# Fitting an antibody to a four-helix bundle

An arginine on a loop stood out in this site on the target, a PA2169 family four-helix-bundle protein from a Bacteroidota bacterium. The helices flanking it carried several acidic residues. The binder was an antibody Fv. All structures were computed, and every verdict on binding came from those predictions, not from measurement.

Target: MKNKEVISDVNHLLEVCNERIKGYQNAAKNVKDVELKSVFEKYAQQTKKFEEELLPFSDYSSAEEAGTRVIGDTWRVWMDMKAALTDGSRDSMVNACISGEKNAISNYEDTLEDDLPSDLRSILERQLSEIKSAYNHIKTFES

Starting binder: VH: QVQLVQSGGGLVKPGGSLRLSCAASGFILKHYLMSWIRQAPGKGLEWVSDIGSGNGDTEYADFVKGRLTISRDNVKNSMYLHMNSLRVEDTAVYYCARLDSQEAVWGQGTLVTVSA VL: EIVMTQSPGTLSLSPGETATLSCRASQMSSVYEVAWYQQRRGQAPRLLIYGTSNRATDTPDRFRGSGSGTDFILTISRLEPEDFAVYYCQYRTSTTLTFGQGTKLEIK

Computed backbone of the complex, before any changes:
């Protein structure tokens, strides 16, 4: 029926997920703090699970295909992470993750205002709740 | 196929108001960070305002706060710059733009002239 | 606040020559990559270079971006008549966007 708008929303959220994965993976590679490294790796893995759950609602055949589709720079919404990796400081990386999580929350909340199939809506509500928990967890490291 | 088409410029007196429009085609506007950039005659590019993807968080250059307001209509796939309390120094060509780090889409520009 | 300062303000050269345009950021810790835009008279700006050194789609290979730290360079080899325009460097954070003041490349 009107699946075109749903597919567009899901494709957008897959791009948000791809940027979140890359943000956390790069932060994990560069932070010296062992606890934070583990936390960043956890949230990269969480987001890979999110991608797998969204794929059936997209027009992609795999998570790899979704990750290679260009809708601009893979750092577009995590621009502060690029600067933080150059700075190299722990505090800069934590702040960049906070900024990135706010953006992810905003995009999930906006998509949930759309008319969605009930199974997709349930998935997005759970994913949003998990992202909000990650955001609150990351904030405990804010200096 | 991806394009931004602007409208709504013109001549106004100081203290006046105007609304600039920017319609997107070929992409869903709310999925992108969108910008207003201006250029006074003979001058360089100056950032005015951003509206973010998703819920549409806004940011403004310091010179703008309180006078110009960015907004978005997702049904019309359009964004607007609401201009109030206009001053002569606001005279410029105003561009809407999607400034991705790998791609850029610019509108054609809309002239705003503020003159007594 | 990051200020992007371009030099020179005006560069006068002949077709066939090589132009070198500089862009300097006011602080190191906030700037990691710049974009370069070309604006011909009467037209909207056009993206040439993103990520400091990557050419945008349809950017001729005679345009080369480079830089590190606070110093960024646009090099235009074998200048053609259509290259005589104004060039802007640009930097963005999650909350702000900044253009350099521009370098005008004019025919000698």

H: and L: mark the binder's heavy and light chains, each numbered sequentially; unprefixed residues belong to the target. At the start, the H:H31 backbone hydrogen-bonded to the loop arginine, R76. H:K30 formed salt bridges with D110 and D114, and L:E33 with K82. Each trial modified the baseline, the best design so far, and only improvements were carried forward.

## H:31 and the light-chain loops

Trial 1 combined H:H31F and L:Y32V, and the predicted grip was much looser than before. The histidine had rested against S8 and H12, and the tyrosine against M79, K82 and A83. One mutation removed polar ring atoms and the other a broad aromatic surface, but the variant could not be placed reliably, and either may have been responsible.

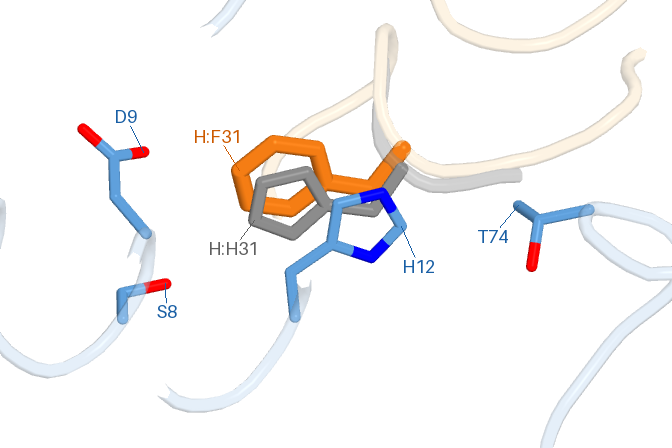
H:H31F beside S8, D9, H12 and T74, with the old side chain gray, the new one orange and target residues blue. In every panel, a dashed line is a polar contact in that particular model; only those that persist from model to model count as bonds in the text.

In trial 2, the modelled grip of the H:H31N and L:R92V variant loosened greatly. Asparagine kept polarity near S8 and H12 but lacked the ring, while valine shortened a side chain that had lain against M79. Lost packing was a plausible cause, though no dependable complex emerged to show it.

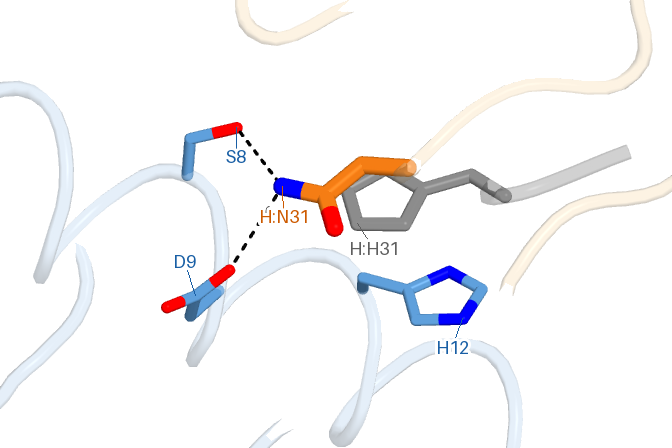
H:H31N beside S8, D9 and H12.

The complex bearing L:S94M alone, in trial 3, was predicted to be looser than the baseline. Serine had hydrogen-bonded to D80 through both backbone and side chain; methionine merely leaned on it. Despite new heavy-chain contacts with D9 and D73, the acidic D80 apparently favored a small hydroxyl partner over a long nonpolar one.

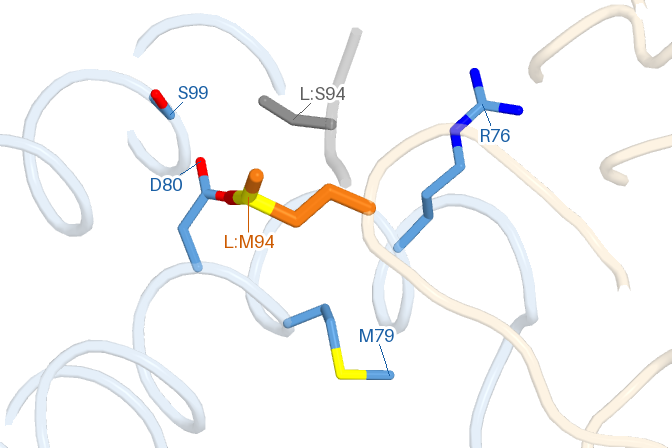
L:S94M among R76, M79, D80 and S99.

Trial 4 introduced L:S29T, L:Y32R and L:S94T, and the expected grip was far looser. L:S29 had only grazed A83 and D87. Arginine may have been repelled by K82, or threonine's extra methyl may have disturbed the bonds to D80, but the variant's placement was too uncertain to tell.

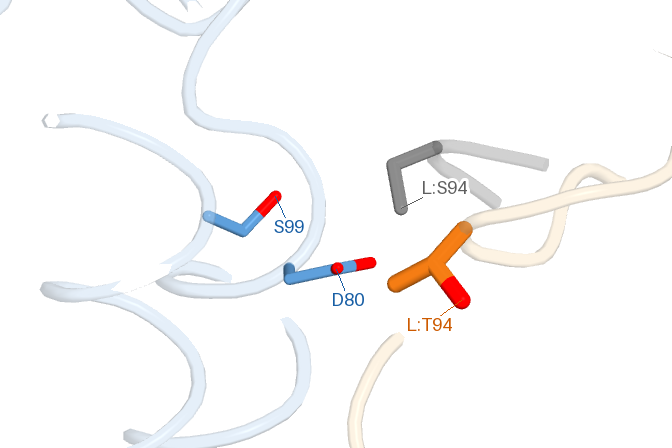
L:S94T near D80 and S99, with the variant laid onto the earlier design's pose.

## CDR-H2 and the edges of the site

With H:I28L, H:N55D and L:S30D in trial 5, the computed grip loosened sharply. H:I28 and L:S30 had made little contact, whereas H:N55 had hydrogen-bonded to S106 and E109. Aspartate there would replace an amide donor with a negative charge beside an acid, a possible explanation that the unreliable structure could not confirm.

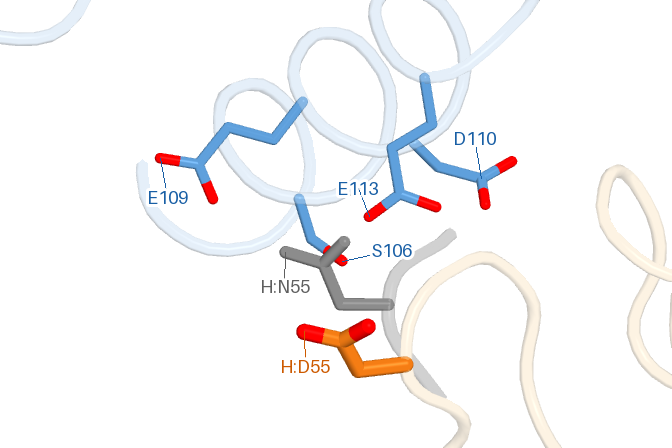
H:N55D beside S106, E109, D110 and E113.

In trial 6, the complex bearing L:S30V was predicted to be tighter, and this variant became the baseline. Serine had brushed A83, and valine made no lasting target contact, although H:L33 now settled against R76. The benefit seemed indirect, since the mutated residue's own contacts did not explain it.

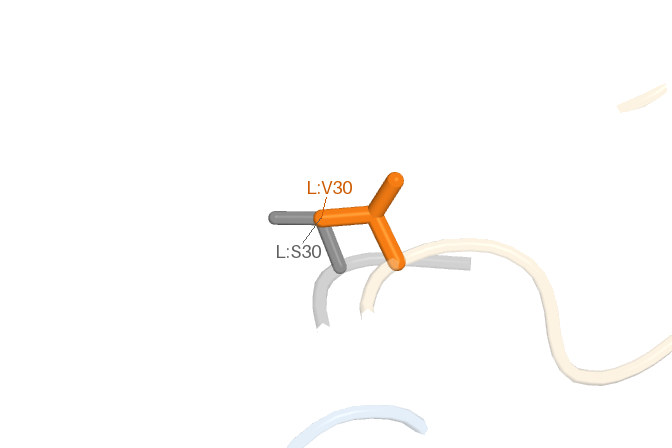
L:S30V, with no target residue close enough to be drawn.

Trial 7 brought H:I28L, H:L29S and H:G54R, and the predicted grip was much looser, with no credible binding arrangement. H:L29 had lacked steady target contact but may have supported its own loop. H:G54 had skimmed S106, N107 and D110, where arginine might have been too bulky despite its complementary charge.

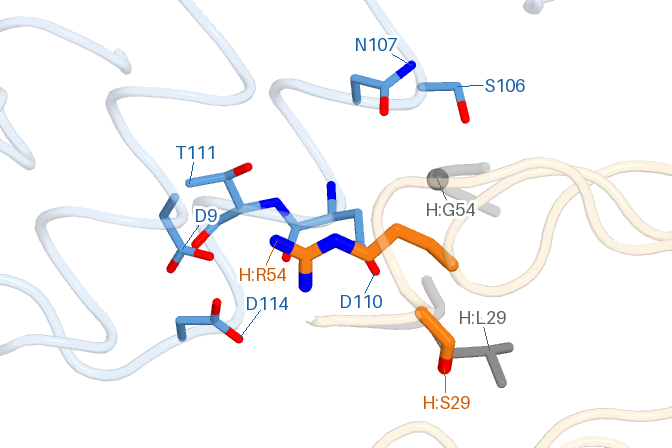
H:G54R and H:L29S with D9, S106, N107, D110, T111 and D114, the variant laid onto the earlier design's pose.

In trial 8, the modelled grip of the H:I28R and L:V30I variant tightened, and both mutations entered the baseline. H:I28 had scarcely reached S8, but the longer, positive arginine formed salt bridges with D9 and D114. L:I30, like valine, had no steady partner. Charge pairing was the likelier cause, although this trial did not separate the mutations.

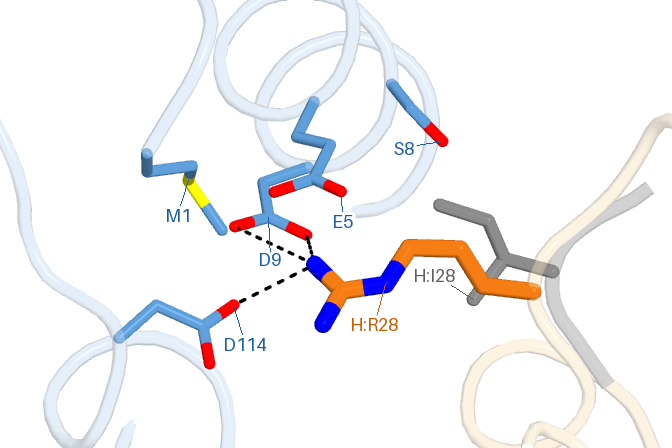
H:I28R among M1, E5, S8, D9 and D114.

## CDR-L1 and the helical contacts

The trial 9 complex, bearing H:G54S, L:Y32W and L:S94T, was expected to be far looser. H:S54 gained a hydrogen bond to S106, and tryptophan kept the contact with K82, but L:T94 lost the bond to D80. The binder shifted, also breaking the bonds from H:S53 to N107 and from the H:N55 backbone to S106. These losses probably outweighed the gains.

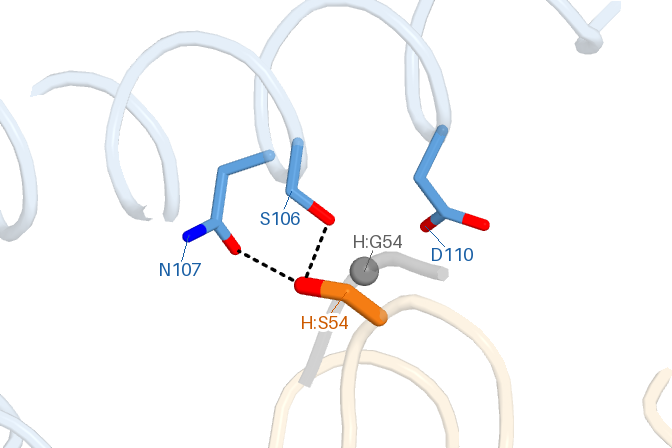
H:G54S beside S106, N107 and D110.

Trial 10 paired H:R28G with L:S29D, and the computed grip was much looser than before. Glycine could not maintain the salt bridges to D9 and D114, and aspartate added charge where serine had lightly met A83 and T86. Without a trustworthy structure, their shares of the loss remained unclear.

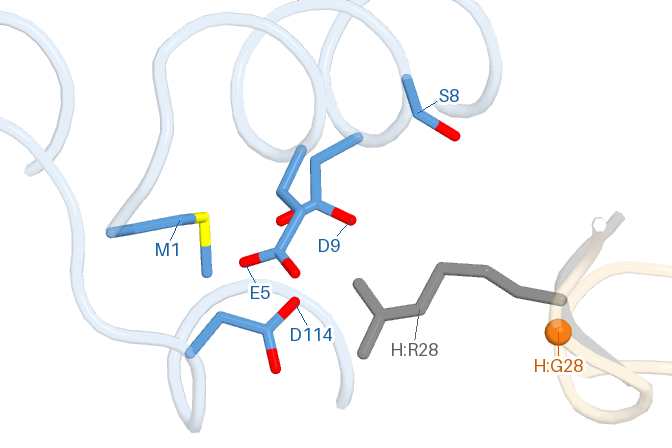
H:R28G among M1, E5, S8, D9 and D114.

With L:Y32S alone, in trial 11, the predicted grip neither tightened nor loosened appreciably, so the baseline kept tyrosine. The ring's contact with K82 disappeared, as did that of L:R92 with M79. In this baseline, those contacts apparently contributed little.

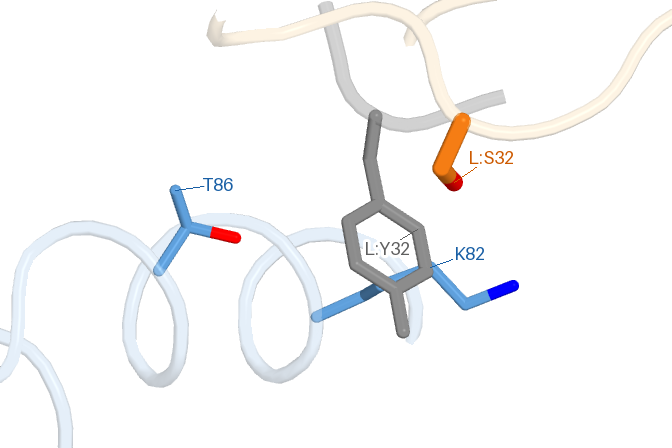
L:Y32S near K82 and T86.

## CDR-H3 and the target loop

In trial 12, the complex bearing H:R28S, H:D100V and L:Y91S was modelled as far looser. Serine at H:28 gave up the salt bridges for a faint touch on S8. Valine only grazed I71 and G72, much as aspartate had grazed D73, and L:91 remained without steady contact. The binder shifted, plausibly because its charge pairing had been weakened.

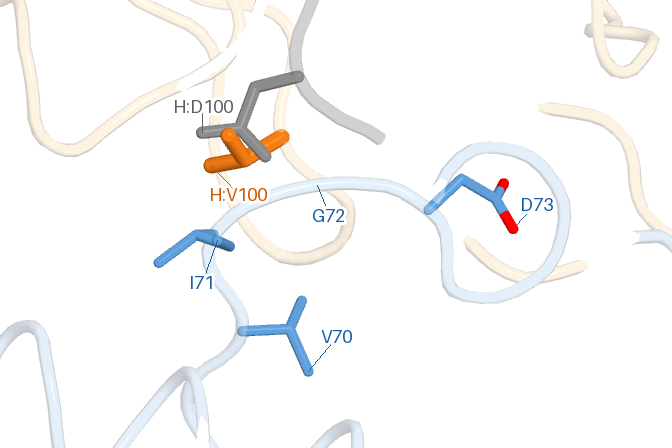
H:D100V beside V70, I71, G72 and D73.

Trial 13 combined H:D100L, H:S101H and L:Y91W, and the predicted grip was much tighter; all three joined the baseline. Leucine lay against R76, whose long side chain offers nonpolar surface, and removed a negative charge from beside D73. Histidine exchanged serine's contacts with G72 for packing against T74 and a hydrogen bond to K82. Tryptophan made no steady target contact but may have adjusted the neighboring loops, since L:Y32 gained A83 and T86 and L:S94 gained M79. No single mutation could be credited.

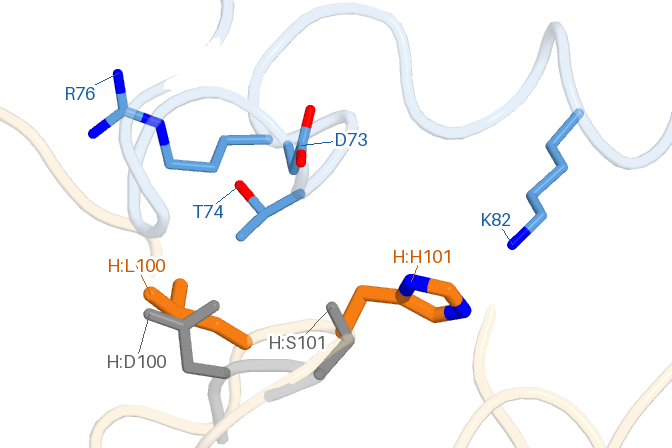
H:S101H and H:D100L among D73, T74, R76 and K82, with the old binder laid onto the new pose.

## CDR-H1, CDR-H2 and the light-chain flank

In trial 14, the expected grip of the H:R28E variant loosened. Arginine had by then bridged E5, D9 and D114. Glutamate hydrogen-bonded to S8 but put a like charge near D9, while H:K30 gained a salt bridge to D9 and lost its packing against D110. This isolated charge reversal supported a preference for a positive side chain here.

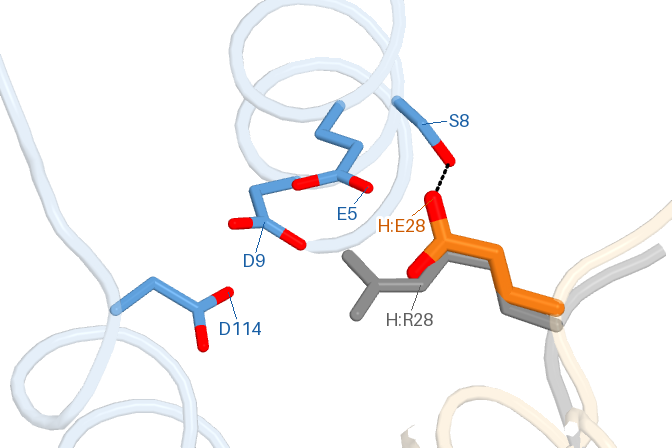
H:R28E among E5, S8, D9 and D114.

The trial 15 complex, bearing H:Y32Q, H:G54T and L:T93K, was predicted to be far looser, and its geometry was unresolved. Glutamine removed a ring that had rested on R76, threonine added bulk near S106 and N107, and lysine replaced a residue only marginally touching M79 and D80. Any of these could have contributed.

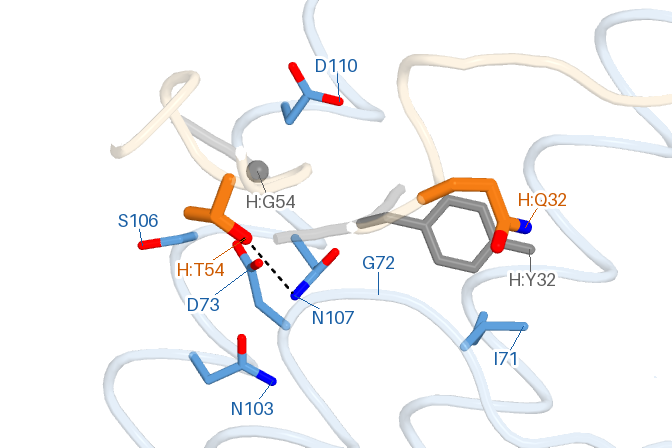
H:G54T and H:Y32Q with I71, G72, D73, N103, S106, N107 and D110.

Trial 16 joined H:G54H to L:Y32S, and the computed grip was much looser, again without a reliable placement. The earlier neutrality of L:Y32S suggested crowding by histidine near S106, N107 and D110. However, the tyrosine had since spread across K82, A83 and T86, so its removal may have cost more here.

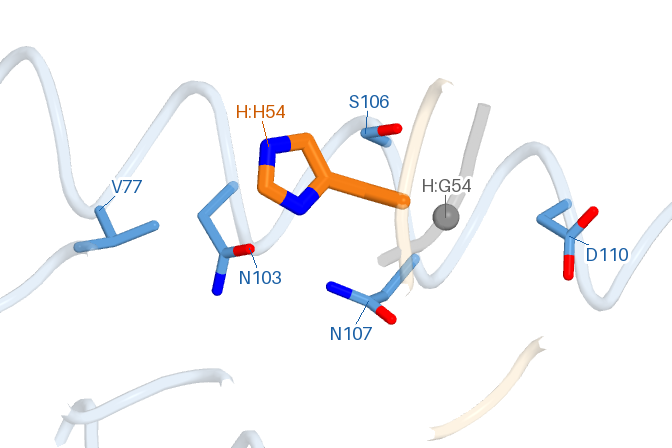
H:G54H among V77, N103, S106, N107 and D110.

With L:Y32F and L:S94T in trial 17, the modelled grip loosened greatly. Phenylalanine kept the ring's contacts and added M79. Threonine retained a side-chain bond to D80, but its backbone bond and packing moved to R76. The binder shifted, parting H:Y32 from R76 and breaking the bond from H:H101 to K82. Conservative mutations had apparently disturbed contacts on the other chain.

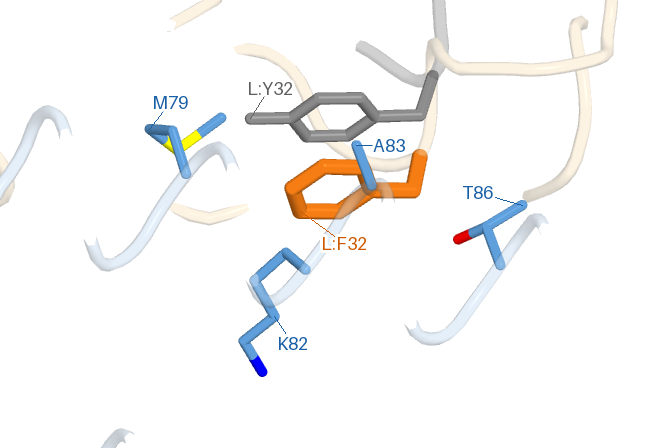
L:Y32F beside M79, K82, A83 and T86.

## The whole interface

The trial 13 design was the best overall, with predicted binding far stronger than at the start. It carried H:I28R, H:D100L, H:S101H, L:S30I and L:Y91W.

Final binder: VH: QVQLVQSGGGLVKPGGSLRLSCAASGFRLKHYLMSWIRQAPGKGLEWVSDIGSGNGDTEYADFVKGRLTISRDNVKNSMYLHMNSLRVEDTAVYYCARLLHQEAVWGQGTLVTVSA VL: EIVMTQSPGTLSLSPGETATLSCRASQMSIVYEVAWYQQRRGQAPRLLIYGTSNRATDTPDRFRGSGSGTDFILTISRLEPEDFAVYYCQWRTSTTLTFGQGTKLEIK

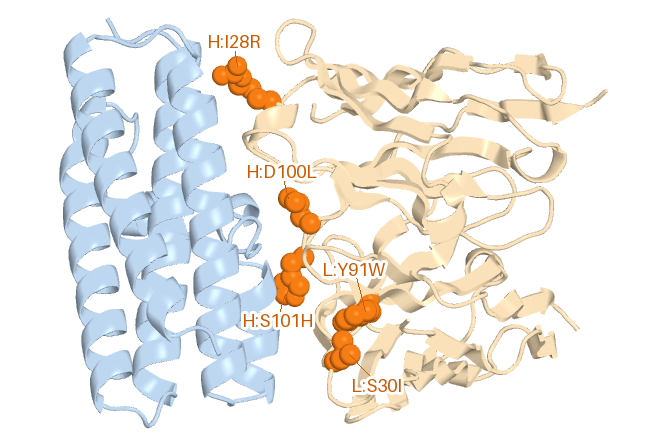
The final complex, with the target pale blue, the binder pale orange and side chains that differ from the start as orange spheres.

The predictions favored positive side chains at H:28 and H:30, facing the acidic patch of E5, D9, D110 and D114. At the target loop, they favored tyrosine at H:32 and leucine at H:100 against R76, with histidine at H:101 reaching T74 and K82, in a design that also held tryptophan at L:91. An aliphatic residue at L:30 seemed to help indirectly.

The preferred models kept H:H31 against S8 and H12, hydrogen-bonding side chains at H:53 and H:55 for N107 and S106, an acid at L:33 for K82, and serine at L:94 for D80. They disfavored glutamate at H:28 and methionine at L:94. Every variant with threonine at L:94 or a replacement for glycine at H:54 also had much weaker predicted binding, although those mutations were never tried alone.